# Fitting a minibinder to a DUF6265 protein

An arginine stood out on the target, a bacterial DUF6265 domain-containing protein. It projected from a strand and formed salt bridges with acidic residues on separate helices of a 66-residue minibinder.

The target sequence: MCFKFALFASILIMANNSLADNTIQDLQWLQGCWQPVGAETGSEEHWLTPAGGSMLGVGRTVRKSKTIAWEFMRIQENGDSLVFTAIPSGKPEASFQLLSLNKQRVVFENPRPEFPQRVIYQLNADGSLLGRIEGQMKDQEKGIDFPMQRISCNQQ

The starting binder: MISKSDISYEEAVEDLKEMVEYLKENGSLPSSKLIFGYAIIMNYDQAGIPDEEFEELADEFLELAR

Predicted starting complex, target first:
């Protein structure tokens, strides 16, 4: 009698782990408009709502009242996985494959020799977003965090 | 407010110097290093620790990376 109860609990736990869903809807928490903490007004990252198997994004960095960088981004379903693609300031694109995904954290990786190899987004319990790039540089693990707060997409 | 980073200010200055030197010698950076350079500048502008050396390096990097 007790053996059947323990078996059901174990199966349920394993099934949940092996059925982790890798659809664009799992990244719905990323949608909207974000401002890096302490950044000059106009430095923003915007993500469209998930649709058509994708999310599209744009980043802009403003410094001393000038746009110094911009980035187009796409997260796209590919089979049972996801691909992050970035086009920094019109330079050649870089793509990163899904490494891990849970309810509020996603990691994309491209194991190339050039930093960064990983792009990370995490939604914190307080509703803030952490962006992060990380990887090997000069045989050392390095990382840079970009804490962000949600803002209105209709900033004046 | 300082974001969490595994890169110290001294390391960031050194890395930015290396990228400026690379740009002077080669005229361009690989896209990954360009992303890294922007990340350094944005991270330390947020820190509110602008000294003259960092500001000059950032300005030079941004001009050369245009």
């Amino acid at each position: 009698m007790c053996f059947k109860f323990a078996l059901f609990a174990s199966i349920l736990i394993m099934a949940n782990n092996s059925l982790a869903d890798n659809t664009i809807q799992d990244l719905q928490w990323l949608q909207g408009c974000w401002q890096p903490v302490g950044a000059e007004t106009g430095s923003e990252e915007h993500w469209l709502t998930p649709a058509g198997g994708s999310m599209l994004g744009v980043g802009r960095t403003v410094r001393k009242s000038k746009t110094i960088a911009w980035e187009f981004m796409r997260i796209q379903e590919n089979g049972d996985s996801l691909v992050f693609t970035a086009i920094p300031s019109g330079k050649p694109e870089a793509s990163f494959q899904l490494l891990s995904l849970n309810k509020q954290r996603v990691v994309f990786e491209n194991p190339r020799p050039e930093f960064p190899q990983r792009v990370i987004y995490q939604l914190n319990a307080d509703g803030s977003l952490l962006g992060r790039i990380e990887g090997q540089m000069k045989d050392q693990e390095k990382g840079i965090d970009f804490p962000m707060q949600r803002i209105s997409c209709n900033q004046q | 407010m300082i974001s969490k980073s595994d890169i110290s200010y001294e390391e960031a200055v050194e890395d930015l110097k290396e990228m400026v030197e690379y740009l002077k010698e080669n005229g361009s950076l690989p896209s990954s290093k360009l992303i890294f350079g922007y990340a350094i500048i944005m991270n330390y502008d947020q820190a509110g620790i602008p000294d003259e050396e960092f500001e000059e390096l950032a300005d030079e990097f941004l001009e050369l990376a245009r």

That arginine was the target's Arg63. The binder's second helix lay across target Pro88, Phe115, Met137 and Phe146, while its N-terminal loop followed the target strand from Lys142 to Asp145.

A script chose the changes, and each mutant was built on and compared with the best design so far, called the reference. All structures and binding effects here are model predictions, and experiments might show otherwise.

## 1. D6Y, E18Q and Q46W

When D6Y, E18Q and Q46W were introduced into the starting design, predicted binding was essentially unchanged. In the binder's loop, Tyr6 rested against target Gly143 without the aspartate's hydrogen bonds. Gln18, on the first helix, gave up a salt bridge to target Lys138, and Trp46, on the second, lost touch with target Gly38. The binder shifted and its Asp15 paired with target Lys142, perhaps offsetting the losses. The changes were dropped.

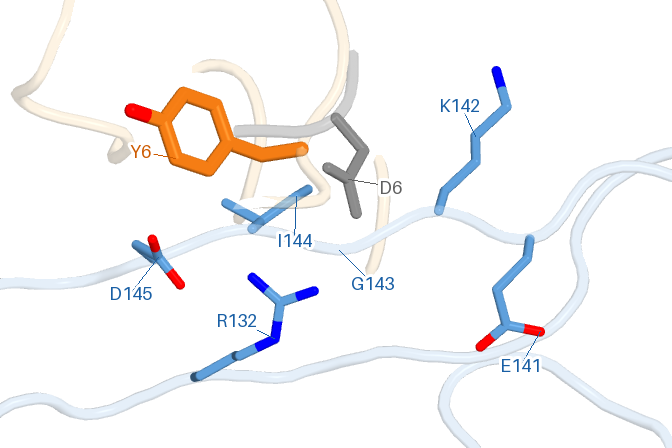
D6Y near target Lys142 and Gly143, with the old side chain in gray, the new one in orange and target residues in blue. Throughout, dashed lines are the polar contacts of just the one model drawn; only those that persist from model to model count as bonds in the text.

## 2. I7N, E11T and L34K

With I7N, E11T and L34K in place, modelled binding stayed level. The binder's loop residue Ile7 had leaned on target Lys142 and Ile144, whereas polar Asn7 found no lasting partner. On the first helix, Thr11 lost the salt bridge to that lysine, though binder Asp15 picked it up as the pose moved. On the second, Lys34 touched target Lys91 as leucine had. The starting design remained the reference.

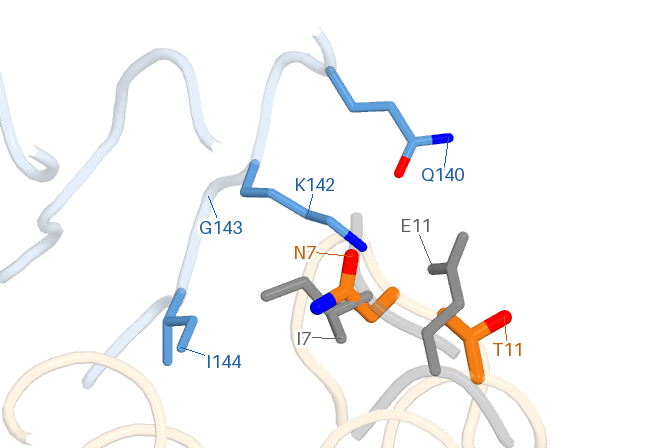
I7N and E11T beside target Lys142 and Ile144.

## 3. K4F

It seemed that K4F left predicted affinity where it was. Lys4, in the binder's loop, had lain against target Asp145 and shared a backbone hydrogen bond with it. Phe4 only grazed that residue, so the ring found little to cover in this setting. The change was not kept.

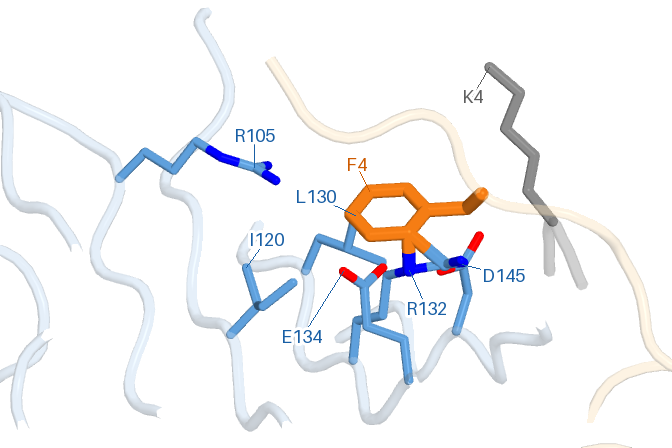
K4F near target Arg132 and Asp145, with the old binder overlaid on the new pose.

## 4. I7K

The call for I7K was that computed binding was flat. Like asparagine before it, lysine in this binder loop position lost the contacts with target Lys142 and Ile144. Binder Asp15 again paired with Lys142, which may have compensated. The reference stayed as it was.

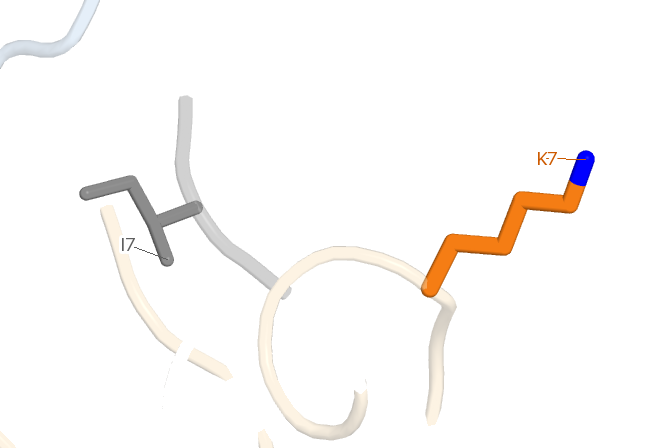
I7K, with the old binder overlaid on the new pose.

## 5. K33Q

When K33Q was introduced, predicted binding improved greatly. Lys33, on the binder's second helix, had only brushed target Phe115. Gln33 hydrogen-bonded to that residue's backbone and settled against target Glu114. A neutral amide can both donate and accept hydrogen bonds and is easier to bury than a charge, which probably suited this target loop. The mutant became the reference.

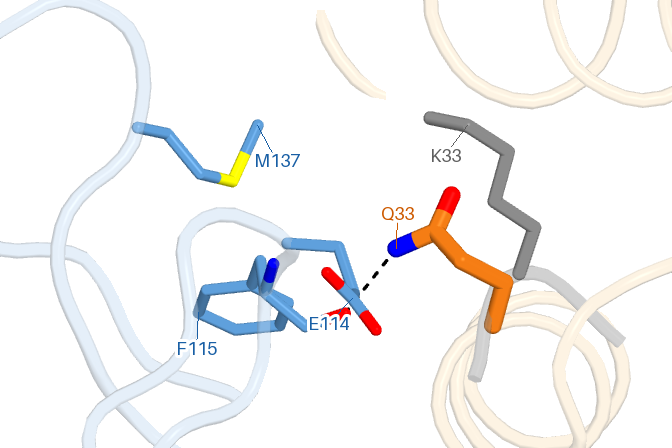
K33Q with target Glu114, Phe115 and Met137.

## 6. K4F, E18H, Q46A and L62I

With K4F, E18H, Q46A and L62I in place, predicted binding rose. Binder Lys4 had made only glancing contact with target Asp145 in the reference. Phe4 bonded to it backbone to backbone and also lay against target Val37 and Pro147, natural nonpolar partners for a ring.

Binder Ala46 sat against target Gly38, where glutamine had touched target Ala39. His18 lost the salt bridge to target Lys138, but binder Glu14 took it over, and third-helix Ile62 preserved the contact with target Ile68. No single change could be credited, especially as K4F alone had been neutral earlier. All four were carried forward.

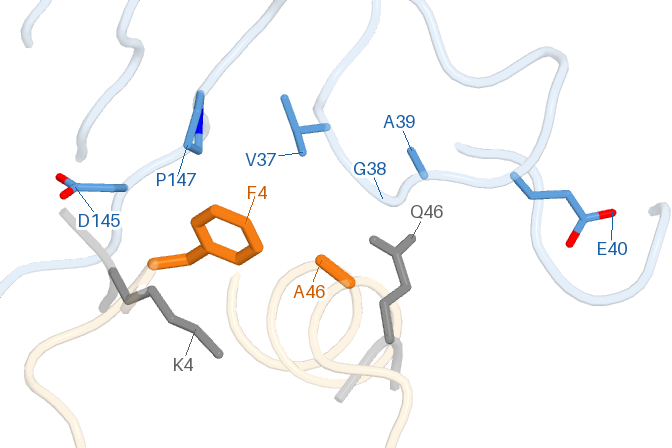
K4F and Q46A with target Val37, Gly38, Asp145 and Pro147.

## 7. D6P, S31T, I35H and Y44F

D6P, S31T, I35H and Y44F appeared to leave modelled affinity far lower. Binder Asp6 had hydrogen-bonded with target Lys142 and Gly143. Proline, which lacks both a backbone NH and a polar side chain, kept none of those bonds. On the binder's second helix, Thr31 and His35 largely let go of target Pro88, and Phe44 lost a faint contact with target Arg63. The pose shifted, taking binder Phe4 away from target Val37 and Pro147. The blame could not be divided, and the set was discarded.

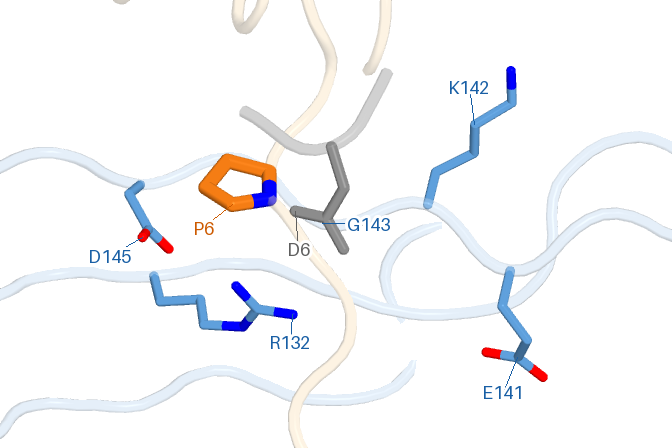
D6P beside target Lys142, Gly143 and Asp145.

## 8. F4A, S31Q, L34Q and Y38I

For F4A, S31Q, L34Q and Y38I, the prediction was that binding was down. In the binder's loop, little Ala4 reached only target Asp145. On the second helix, Gln31 and Gln34 touched target Lys91 but no longer Pro88. Binder Ile38 lost the tyrosine's hydrogen bond to the target's Ile68 backbone and most of its packing there. Thinner nonpolar contact in several places was a plausible cause, and nothing was kept.

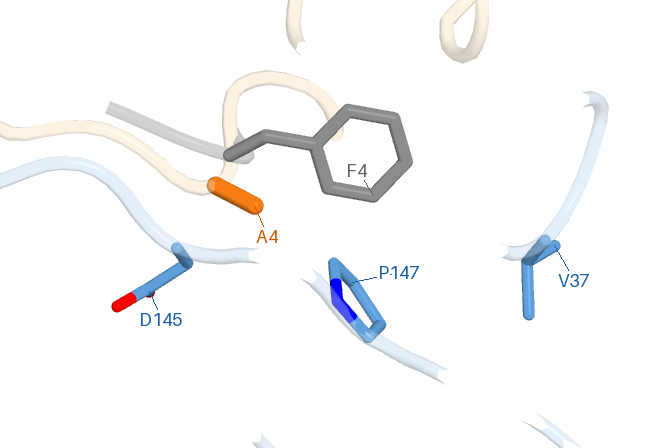
F4A with target Val37, Asp145 and Pro147.

## 9. Y38I, A58L, D59K and R66E

When Y38I, A58L, D59K and R66E were introduced, predicted binding weakened sharply. The binder could not be placed reliably, so its new contacts were unknown. Previously, its Tyr38 had bonded to target Ile68, its terminal Arg66 to target Lys91, and its Ala58 had skimmed target Arg63. Third-helix Asp59 had paired with target Arg63 and Lys64, so lysine there may have been repelled, though that change was never tested alone. The reference stood.

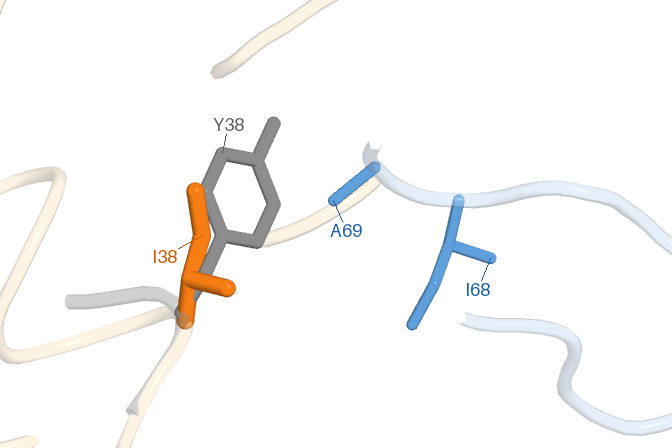
Y38I with target Ile68 and Ala69.

## 10. A46L

With A46L in place, computed binding fell steeply. Ala46, on the binder's second helix, had nestled against target Gly38. Leucine made no stable contact, and binder Phe4 lost both target Val37 and its backbone bond to Asp145. The larger side chain may have unsettled the binder's loop. Bulk alone was an incomplete explanation, since tryptophan had been tolerated in mutant 1, which still had Lys4. Alanine stayed.

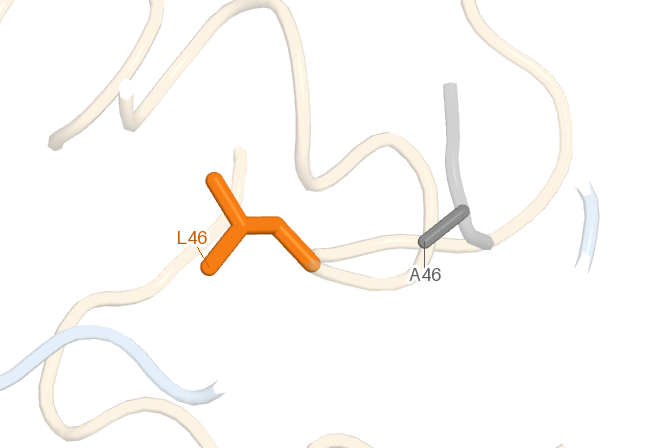
A46L, with the old binder superimposed on the new pose.

## 11. Q33P

It seemed that Q33P left predicted affinity much lower. Binder Gln33's hydrogen bond to the target's Phe115 backbone disappeared, and proline scarcely reached target Met137. Binder Ser32 bonded to Phe115 instead, without rescuing the result. Proline may also have distorted the second helix. Glutamine was retained.

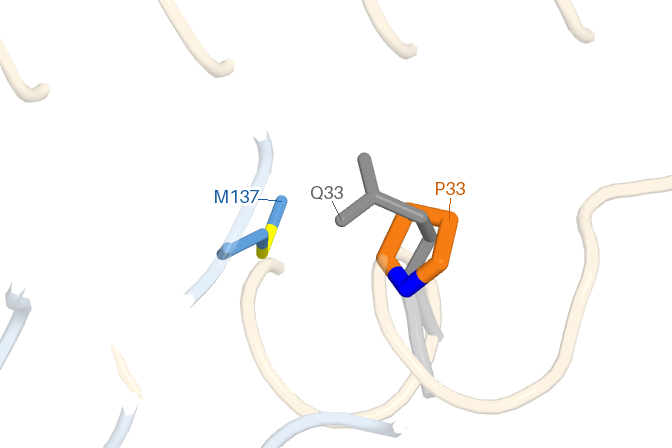
Q33P near target Met137, with the old binder overlaid on the new pose.

## 12. F36L, Y44F and A46V

The call for F36L, Y44F and A46V was that modelled binding was far down. All three lay on the binder's second helix. Phe36 had spanned target Phe115, Met137 and Ile144, but the smaller leucine missed Ile144. Phe44 had no stable partner, while Val46 touched target Gly38 and Ala39. As with A46L, binder Phe4 slipped off target Val37, and here binder Gln33 also lost its hydrogen bond. These indirect losses may have contributed, and the set was dropped.

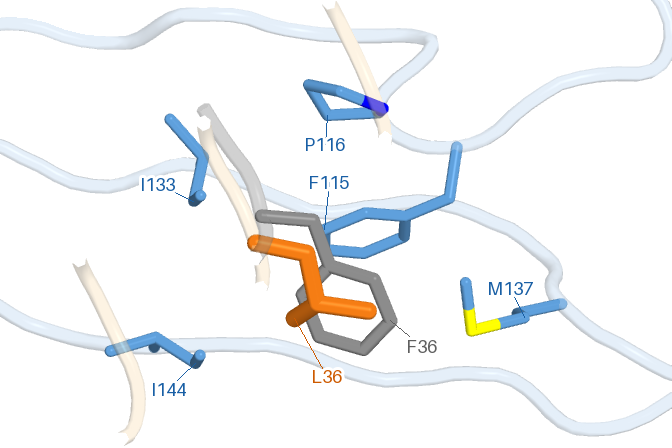
F36L among target Phe115, Met137 and Ile144.

## 13. D15I, H18E and A47E

When D15I, H18E and A47E were introduced, predicted binding improved. Asp15, on the binder's first helix, had hardly met target Met137, whereas Ile15 packed against it. Neither binder position 18, now back to glutamate, nor position 47 on the second helix held a steady contact before or after. Giving methionine a nonpolar neighbour was the visible explanation, although no mutant isolated it. All three changes entered the reference.

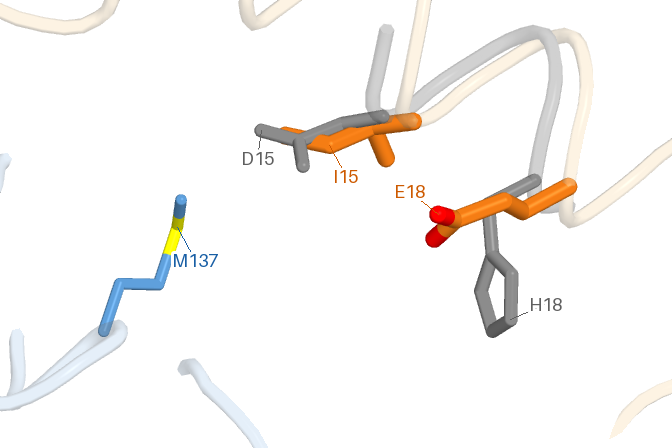
D15I and H18E with target Met137.

## 14. F4E

With F4E in place, expected binding fell. Glu4 preserved the binder loop's backbone bond to target Asp145 but lost the ring's contacts with target Val37 and Pro147. It also brought a negative charge close to that aspartate, so repulsion probably added to the lost packing. Phenylalanine stayed.

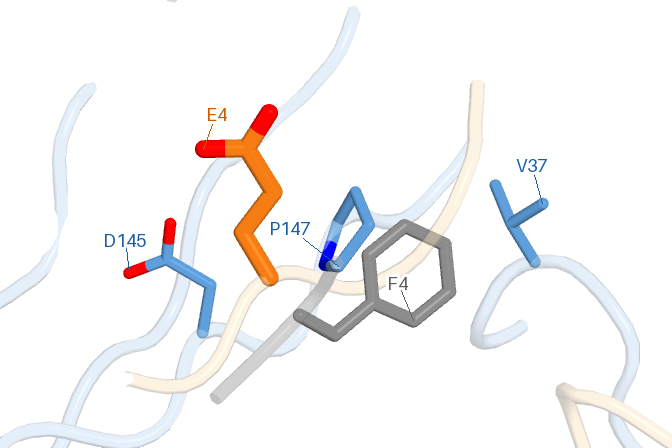
F4E with target Val37, Asp145 and Pro147.

## 15. A39Y

A39Y appeared to leave computed affinity lower. The binder's Ala39, on the second helix, had rested on target Phe146. Tyrosine kept that contact and added target Ile133, while binder Ser5 lost its hydrogen bond to target Gly143. The contacts did not clearly explain the decline, though crowding was possible. The change was set aside.

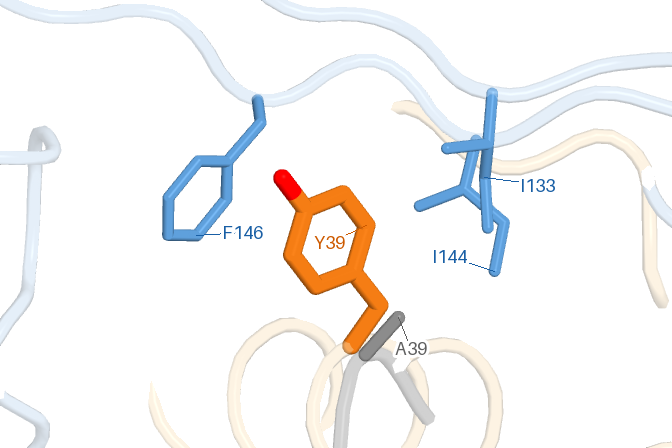
A39Y with target Ile133, Ile144 and Phe146.

## 16. E55L

For E55L, the call was that predicted binding was down. Glu55, on the binder's third helix, had formed salt bridges with target Arg63 and Lys64. Uncharged leucine merely grazed the arginine, suggesting that the charge pairing had been useful. Glutamate was retained.

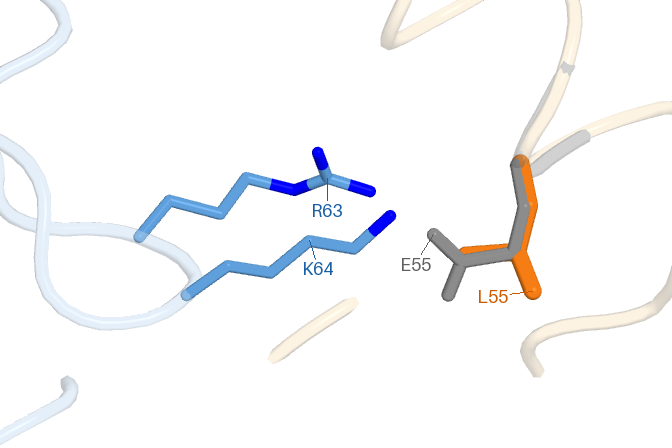
E55L beside target Arg63 and Lys64.

## 17. E14D, Y38F, D45L and A65E

When E14D, Y38F, D45L and A65E were introduced, modelled binding weakened. On the binder's first helix, the shorter Asp14 no longer reached target Lys138. On the second, Phe38 still covered target Ile68 and Ala69 but lacked the hydroxyl for a hydrogen bond, and Leu45 touched target Arg63 without a salt bridge. A new bridge from third-helix Glu65 to target Lys91 apparently did not make up for the combined losses. The reference was unchanged.

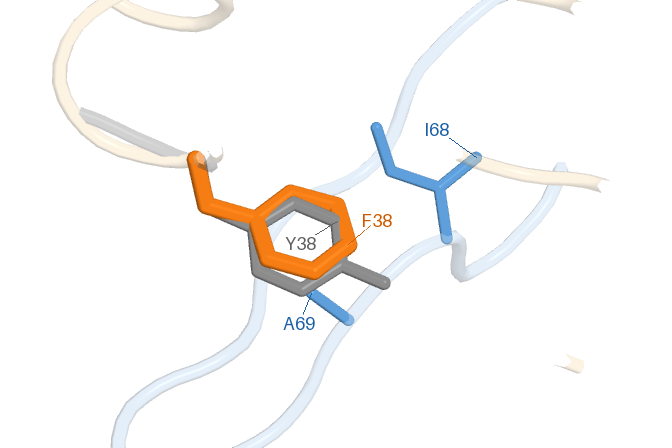
Y38F with target Ile68 and Ala69.

## The resulting design

The best design was mutant 13, predicted to bind far better than the start and modelled with a confident interface. Its net changes were K4F, D15I, K33Q, Q46A, A47E and L62I.

Its sequence: MISFSDISYEEAVEILKEMVEYLKENGSLPSSQLIFGYAIIMNYDAEGIPDEEFEELADEFIELAR

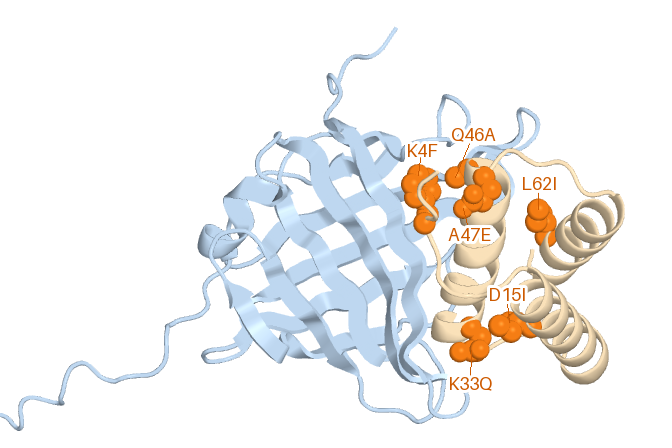
The whole final complex, with the target in pale blue, the binder in pale orange and side chains that differ from the start as orange spheres.

## What this target wanted from a binder

The predictions most clearly favored glutamine at binder position 33, hydrogen-bonded to the target's Phe115 backbone. They also favored designs with nonpolar cover: Phe4 on target Val37 and Pro147, Ile35 on target Pro88, and Phe36 and Ile15 around target Met137. Much of that evidence came from grouped changes, as did the support for hydrogen bonds from binder Asp6 and Tyr38.

Opposite target Arg63 and Lys64, the models preferred acidic side chains, directly shown for binder Glu55 and suggested for Asp45 and Asp59. Small alanines suited binder positions 39 and 46. The predictions argued against tyrosine at 39, leucine at 46, proline at 33, glutamate at 4 and trading the charge at 55 for a nonpolar side chain.